Mutating a minibinder against a Microbispora hemerythrin domain

The starting design is a 94-residue minibinder that lays two helices and the loop between them across a mostly helical surface of its target, a hemerythrin domain-containing protein from Microbispora. All structures and binding outcomes here come from computation, not measurement.

Target sequence: MIHRAMRNDLHRLRALAEDLDAGRRRADPARAAAVARYTEDVCAAIHHHHTSEDEVVWPVIERSAGAAVDLTDLSDDHSELDPLLARVRVTAQAFAGGGGAGDLAAALRMLSELIDEHIEEEECRIFPVIET

Starting binder sequence: MEKILKKLREDLKEINEIEKKFFERAENLKTSEEYKRFFEIYFKIEEVIEIDIEARNEIQDKIIKGEEDDDIEEYVKELEDIEEKIKKIKKALQ

At one end of the interface, binder F23, L29, Y35, F38, F39 and Y42 gather around a hydrophobic patch formed by target V56, V57, V60 and I61. The middle is more polar: binder E50 and E54 form salt bridges with target R4, and binder R9 and R56 with target D41. At the other end, binder I64 nestles among target L16, A34, V35 and Y38.

The first candidate carries N16->L in helix 1 and F43->L in helix 2. It outperforms the starting design in silico. Binder N16 only grazes target H48, whereas leucine rests against it, plausibly offering the ring a better nonpolar surface. Binder L43 has a lighter touch on target I130 than phenylalanine has, and just reaches target M1. Binder E50 also gains a hydrogen bond to the backbone of target A5. The credit cannot be divided, and both mutations are kept.

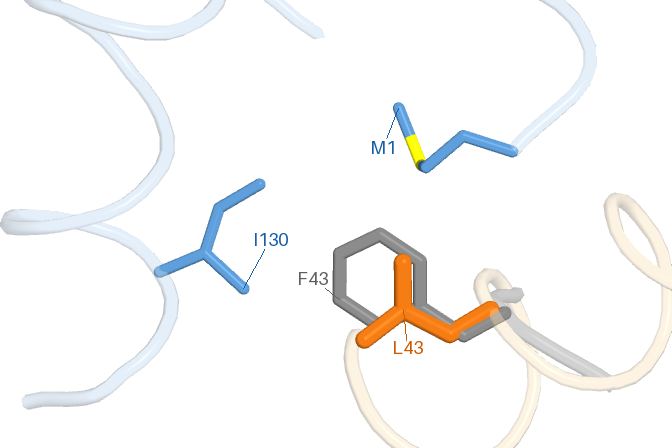
Binder F43->L near target M1 and I130, with the old side chain in gray, the new one in orange and target residues in blue. Each close-up shows one of several predicted models, with close polar atoms joined by dashes; a bond that most other predictions lack is treated as absent in the text.

F39->L and I64->L, both in helix 2, come next. Predicted affinity decreases relative to the best design so far. Binder L39 holds target V60 and I61 but loses I130. Binder L64 retains target A34, V35 and Y38 while giving up L16 and R31, including a backbone hydrogen bond to the latter. Both sites stay hydrophobic, which suggests that reach or shape matters. Neither mutation is kept.

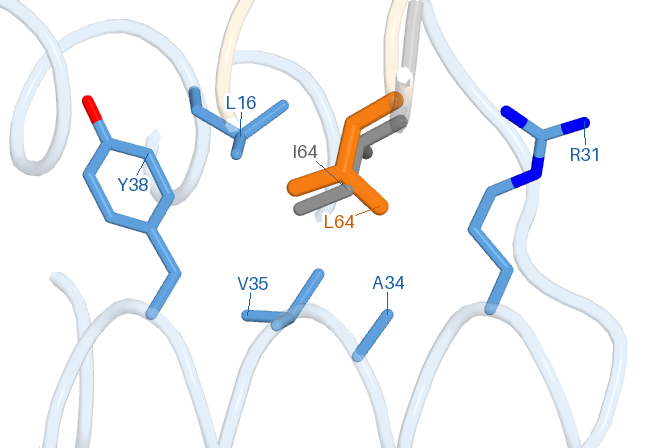
Binder I64->L with target L16, R31, A34, V35 and Y38.

Pairing F23->W in helix 1 with E54->L in helix 2 is predicted to be severely damaging. Tryptophan meets the same target residues as phenylalanine, S52, V56 and V57. Binder L54 stays against target A5 but cannot hydrogen bond to target N8. Elsewhere, binder L29 leaves target V60 and binder E50 loses its salt bridge with target R4. The bulkier ring, the lost polar contacts or both may be responsible, and the pair is dropped.

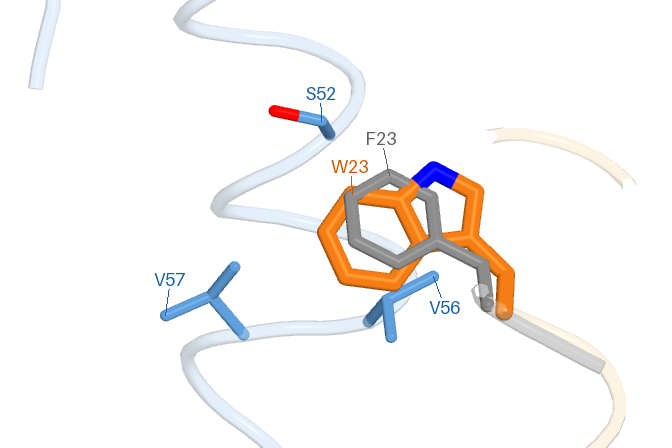
Binder F23->W beside target S52, V56 and V57.

The single mutation I49->M in helix 2 is predicted to be advantageous. Isoleucine only brushes target I2, and methionine brushes both I2 and H48, while binder E46 settles against target I2. A longer, flexible side chain may fit more easily here, although such faint contacts explain little. Binder M49 is carried forward.

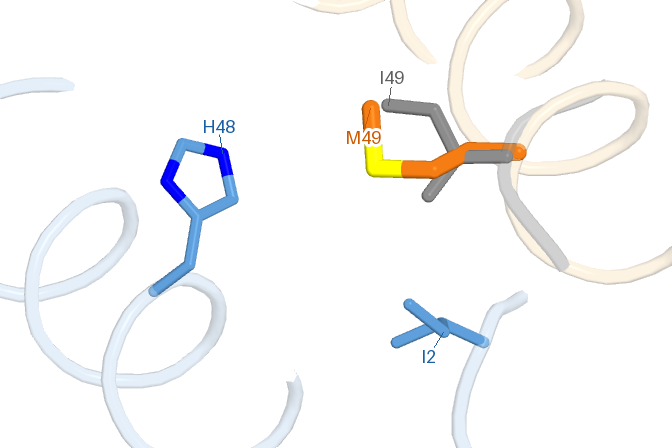
Binder I49->M near target I2 and H48.

F38->G in helix 2 is predicted to destabilize the complex greatly. The phenylalanine ring lies on target V60, and glycine makes no lasting contact. Binder L29 also loses target V60, and binder F39 loses target I61, so the ring probably supports its hydrophobic neighbors. Glycine may weaken the helix as well. Binder F38 stays.

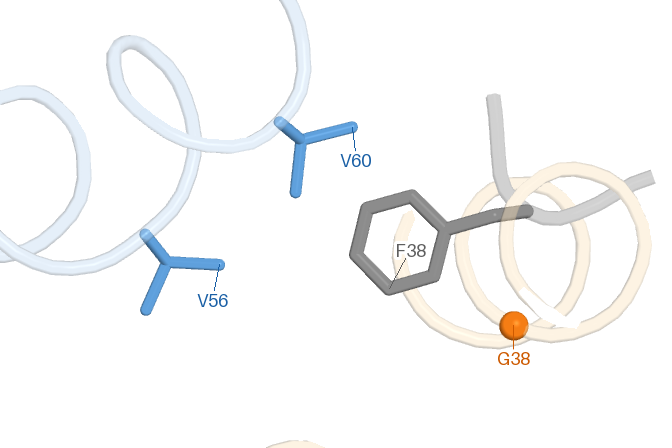
Binder F38->G with target V56 and V60.

The next candidate combines F23->K with E50->V in helix 2 and is a much poorer predicted binder. Lysine hydrogen bonds to target S52, but loses V57 and brings a charge to the edge of a nonpolar patch. Valine keeps target M1 and I2 but forfeits the salt bridge to R4 and the hydrogen bonds to the R4 and A5 backbone. Either change could be costly, and both are discarded.

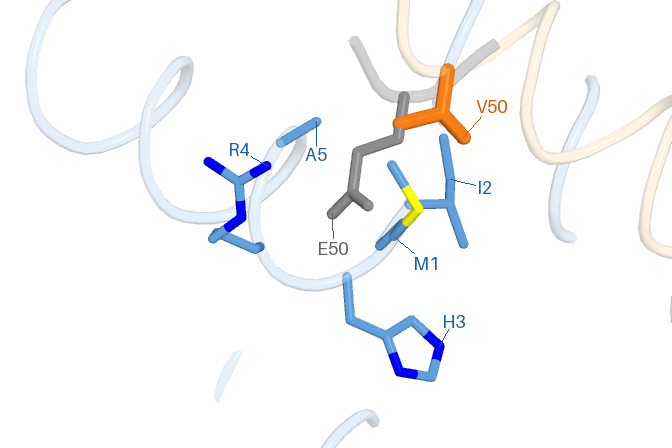
Binder E50->V alongside target M1 through A5.

With I64->D alone, predicted affinity decreases sharply. Isoleucine fits among target L16, R31, A34, V35 and Y38, while aspartate finds no stable partner. This largely nonpolar site probably cannot repay the cost of stripping water from a carboxylate. Binder I64 is retained.

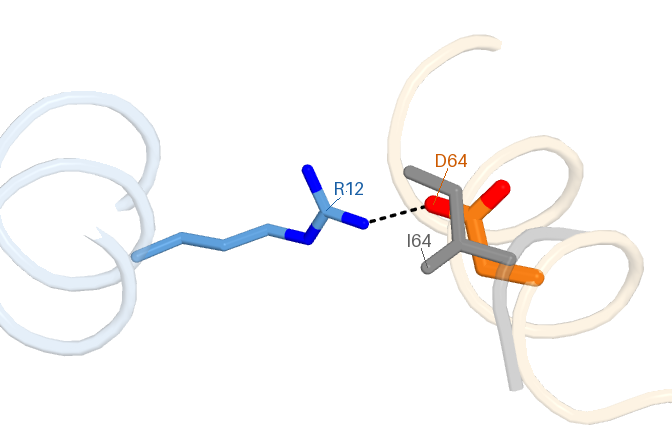
Binder I64->D near target R12, with the old binder laid onto the new pose.

Y35->F and I53->L, both in helix 2, are together predicted to stabilize the complex. Without the hydroxyl, binder F35 loses a hydrogen bond to target R63, yet its ring still covers target V60, R63 and S64. Binder L53 keeps target A45 and adds I2. Binder L29 gains a backbone hydrogen bond to target R63, and binder F39 reaches target S64. Closer packing may outweigh the lost bond, though neither mutation is tested alone. Both join the best design so far.

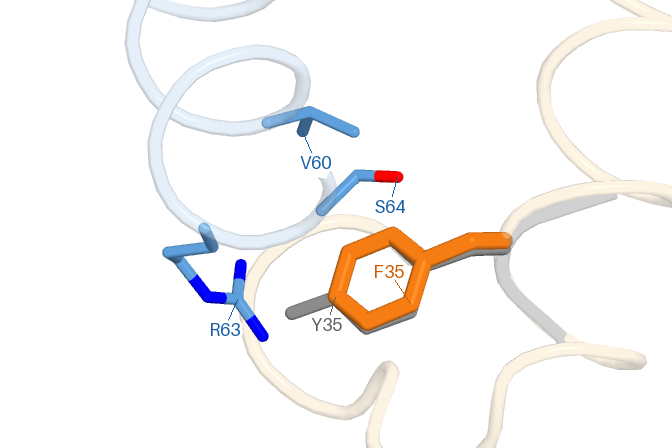
Binder Y35->F with target V60, R63 and S64.

In the binder's loop, L29->D is predicted to be highly damaging. Leucine leans on target V60 and makes the backbone hydrogen bond to R63. Aspartate does neither and hardly meets that arginine, despite their opposite charges. Binder F39 also slips off target V60 and S64, suggesting that the leucine helps hold the hydrophobic cluster together. The mutation is rejected.

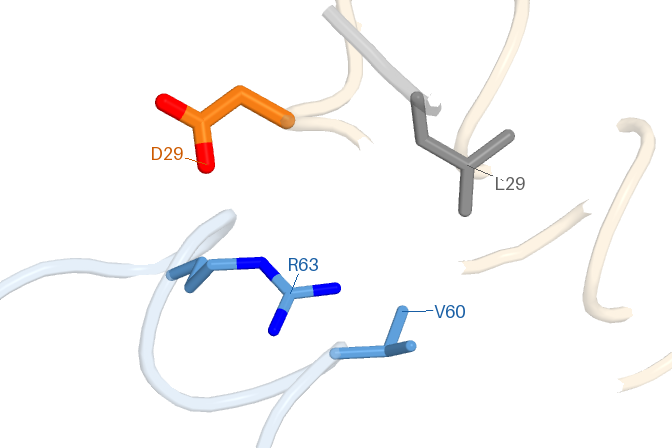
Binder L29->D near target V60 and R63.

A candidate with F23->Y and the helix 2 mutation E46->Y underperforms in silico. Binder Y23 keeps target S52 and V56 but loses V57. Binder Y46 preserves the hydrogen bond to the backbone of target I2 and lies against I2 and H49 instead of M1. Binder L43 and E50 lose target M1 too. The new aromatic contacts may not make up for these losses, and the candidate is set aside.

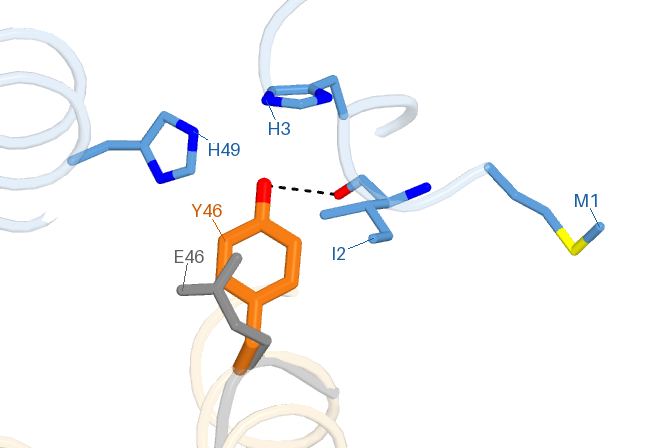
Binder E46->Y with target M1, I2, H3 and H49.

When E50->A is combined with K65->M in helix 2, predicted affinity decreases steeply. Alanine still touches target M1 and I2 but loses the salt bridge and backbone hydrogen bond with R4. Methionine remains against target R25, without lysine's backbone hydrogen bond to it or its contact with target L16. The loss at target R4 echoes E50->V, though again a second mutation clouds the cause. Neither is adopted.

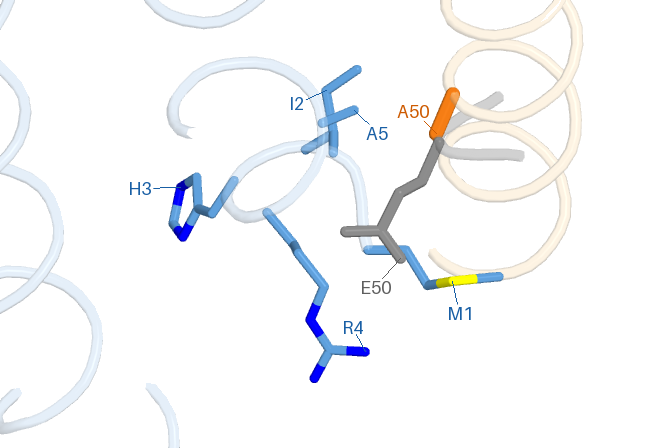
Binder E50->A beside target M1 through A5.

E46->M with Q60->N, also in helix 2, gives a far poorer predicted binder. Methionine contacts target I2 and H49 but lacks glutamate's hydrogen bond to the I2 backbone. Asparagine stays on target Y38 but no longer hydrogen bonds to D41, perhaps because it is a carbon shorter than glutamine. Binder E50 also loses its bond to the backbone of target R4. The best design so far is unchanged.

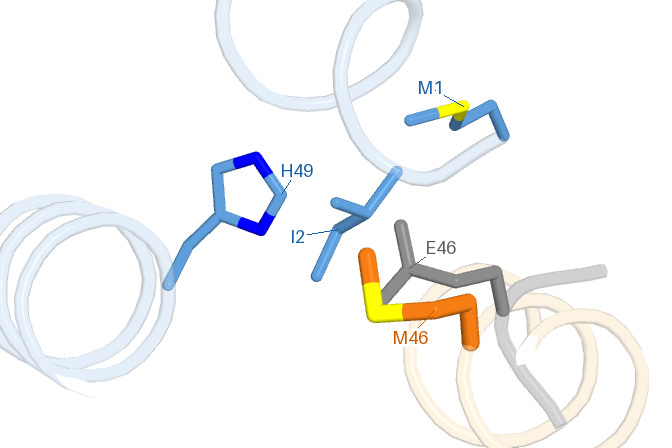
Binder E46->M near target M1, I2 and H49.

F23->M and F39->L together are predicted to destabilize the complex strongly. Binder M23 holds only target V56, letting go of S52 and V57. Binder L39 keeps target V60 and I61 but not S64 or I130. Hydrophobicity alone seems insufficient to replace the broad surface of these rings, and both phenylalanines stay.

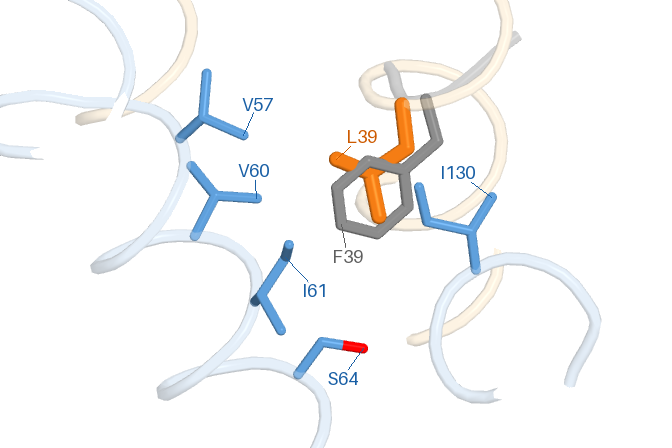
Binder F39->L with target V57, V60, I61, S64 and I130.

The helix 2 pair L43->T and R56->G is predicted to be damaging. Leucine rests on target M1 and I130, while threonine merely skims I130. Glycine removes the arginine's salt bridge, backbone hydrogen bond and packing with target D41. Both new residues also favor helices less, which may add to the cost. The pair is not kept.

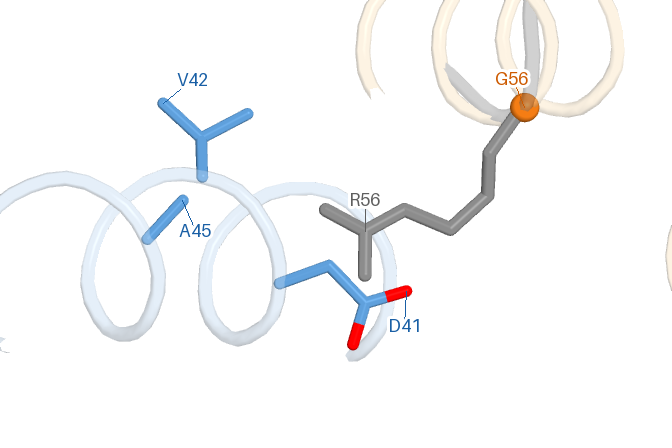
Binder R56->G beside target D41, V42 and A45.

A candidate bearing F23->Q and F38->N underperforms by a wide margin in silico. Binder Q23 keeps only a glancing contact with target V56, and binder N38 loses target V60. Binder Y42 picks up target S52 and V56, but binder L16, A26 and L29 lose contacts with target H48, R63 and V60, respectively. Polar amides appear ill suited to this valine-rich patch, and both are discarded.

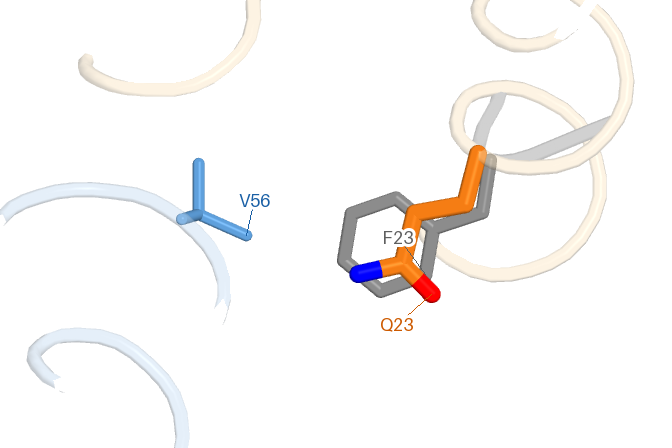
Binder F23->Q near target V56, with the old binder superimposed on the new pose.

N57->D and I64->F in helix 2 are together predicted to be very damaging. The pose shifts, and position 57 trades target D9 and Y38 for salt bridges with target R4 and R12 and a hydrogen bond to N8. Binder F64 leaves target R31, A34 and V35 and sits against R12, L13, L16 and Y38. Meanwhile binder L16 and E19 lose target H48. Repulsion from target D9 or an oversized ring could drive the shift, and neither mutation is kept.

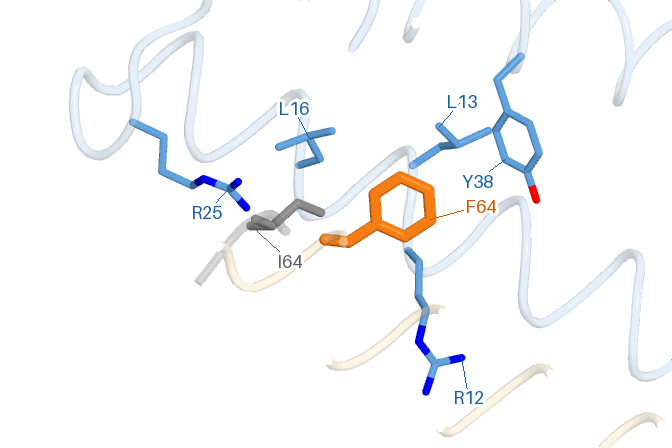
Binder I64->F with target R12, L13, L16, R25 and Y38, the old binder overlaid on the new pose.

The best design overall carries N16->L, Y35->F, F43->L, I49->M and I53->L. It is a far better predicted binder than the starting design, and its interface is modelled with confidence.

Final binder sequence: MEKILKKLREDLKEILEIEKKFFERAENLKTSEEFKRFFEIYLKIEEVMEIDLEARNEIQDKIIKGEEDDDIEEYVKELEDIEEKIKKIKKALQ

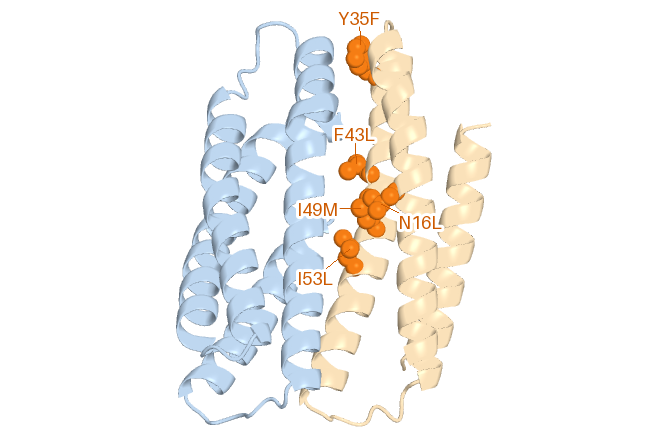
The whole final complex, with the target pale blue, the binder pale orange and side chains that differ from the start as orange spheres.

Against this target, the predictions favor two hydrophobic anchors with polar contacts between them. Around target V56, V57, V60 and I61, they favor phenylalanine at binder positions 23, 35, 38 and 39 and leucine at 29. Among target L16, A34, V35 and Y38, they favor isoleucine at binder position 64. Single mutations support binder L29, F38 and I64, while the evidence for the other anchor residues comes from pairs.

Between the anchors, the favored design keeps binder E46 for the backbone of target I2, binder E50 and E54 for target R4 and N8, neutral binder N57 for target D9, and long hydrogen bond donors, binder R56 and Q60, for target D41. Predicted gains come with modest nonpolar changes, including methionine at binder position 49 and, within pairs, leucine at 16, 43 and 53. The predictions disfavor putting charged or polar groups into either anchor, shrinking or enlarging its side chains, and trading the central salt bridges and hydrogen bonds for nonpolar contact.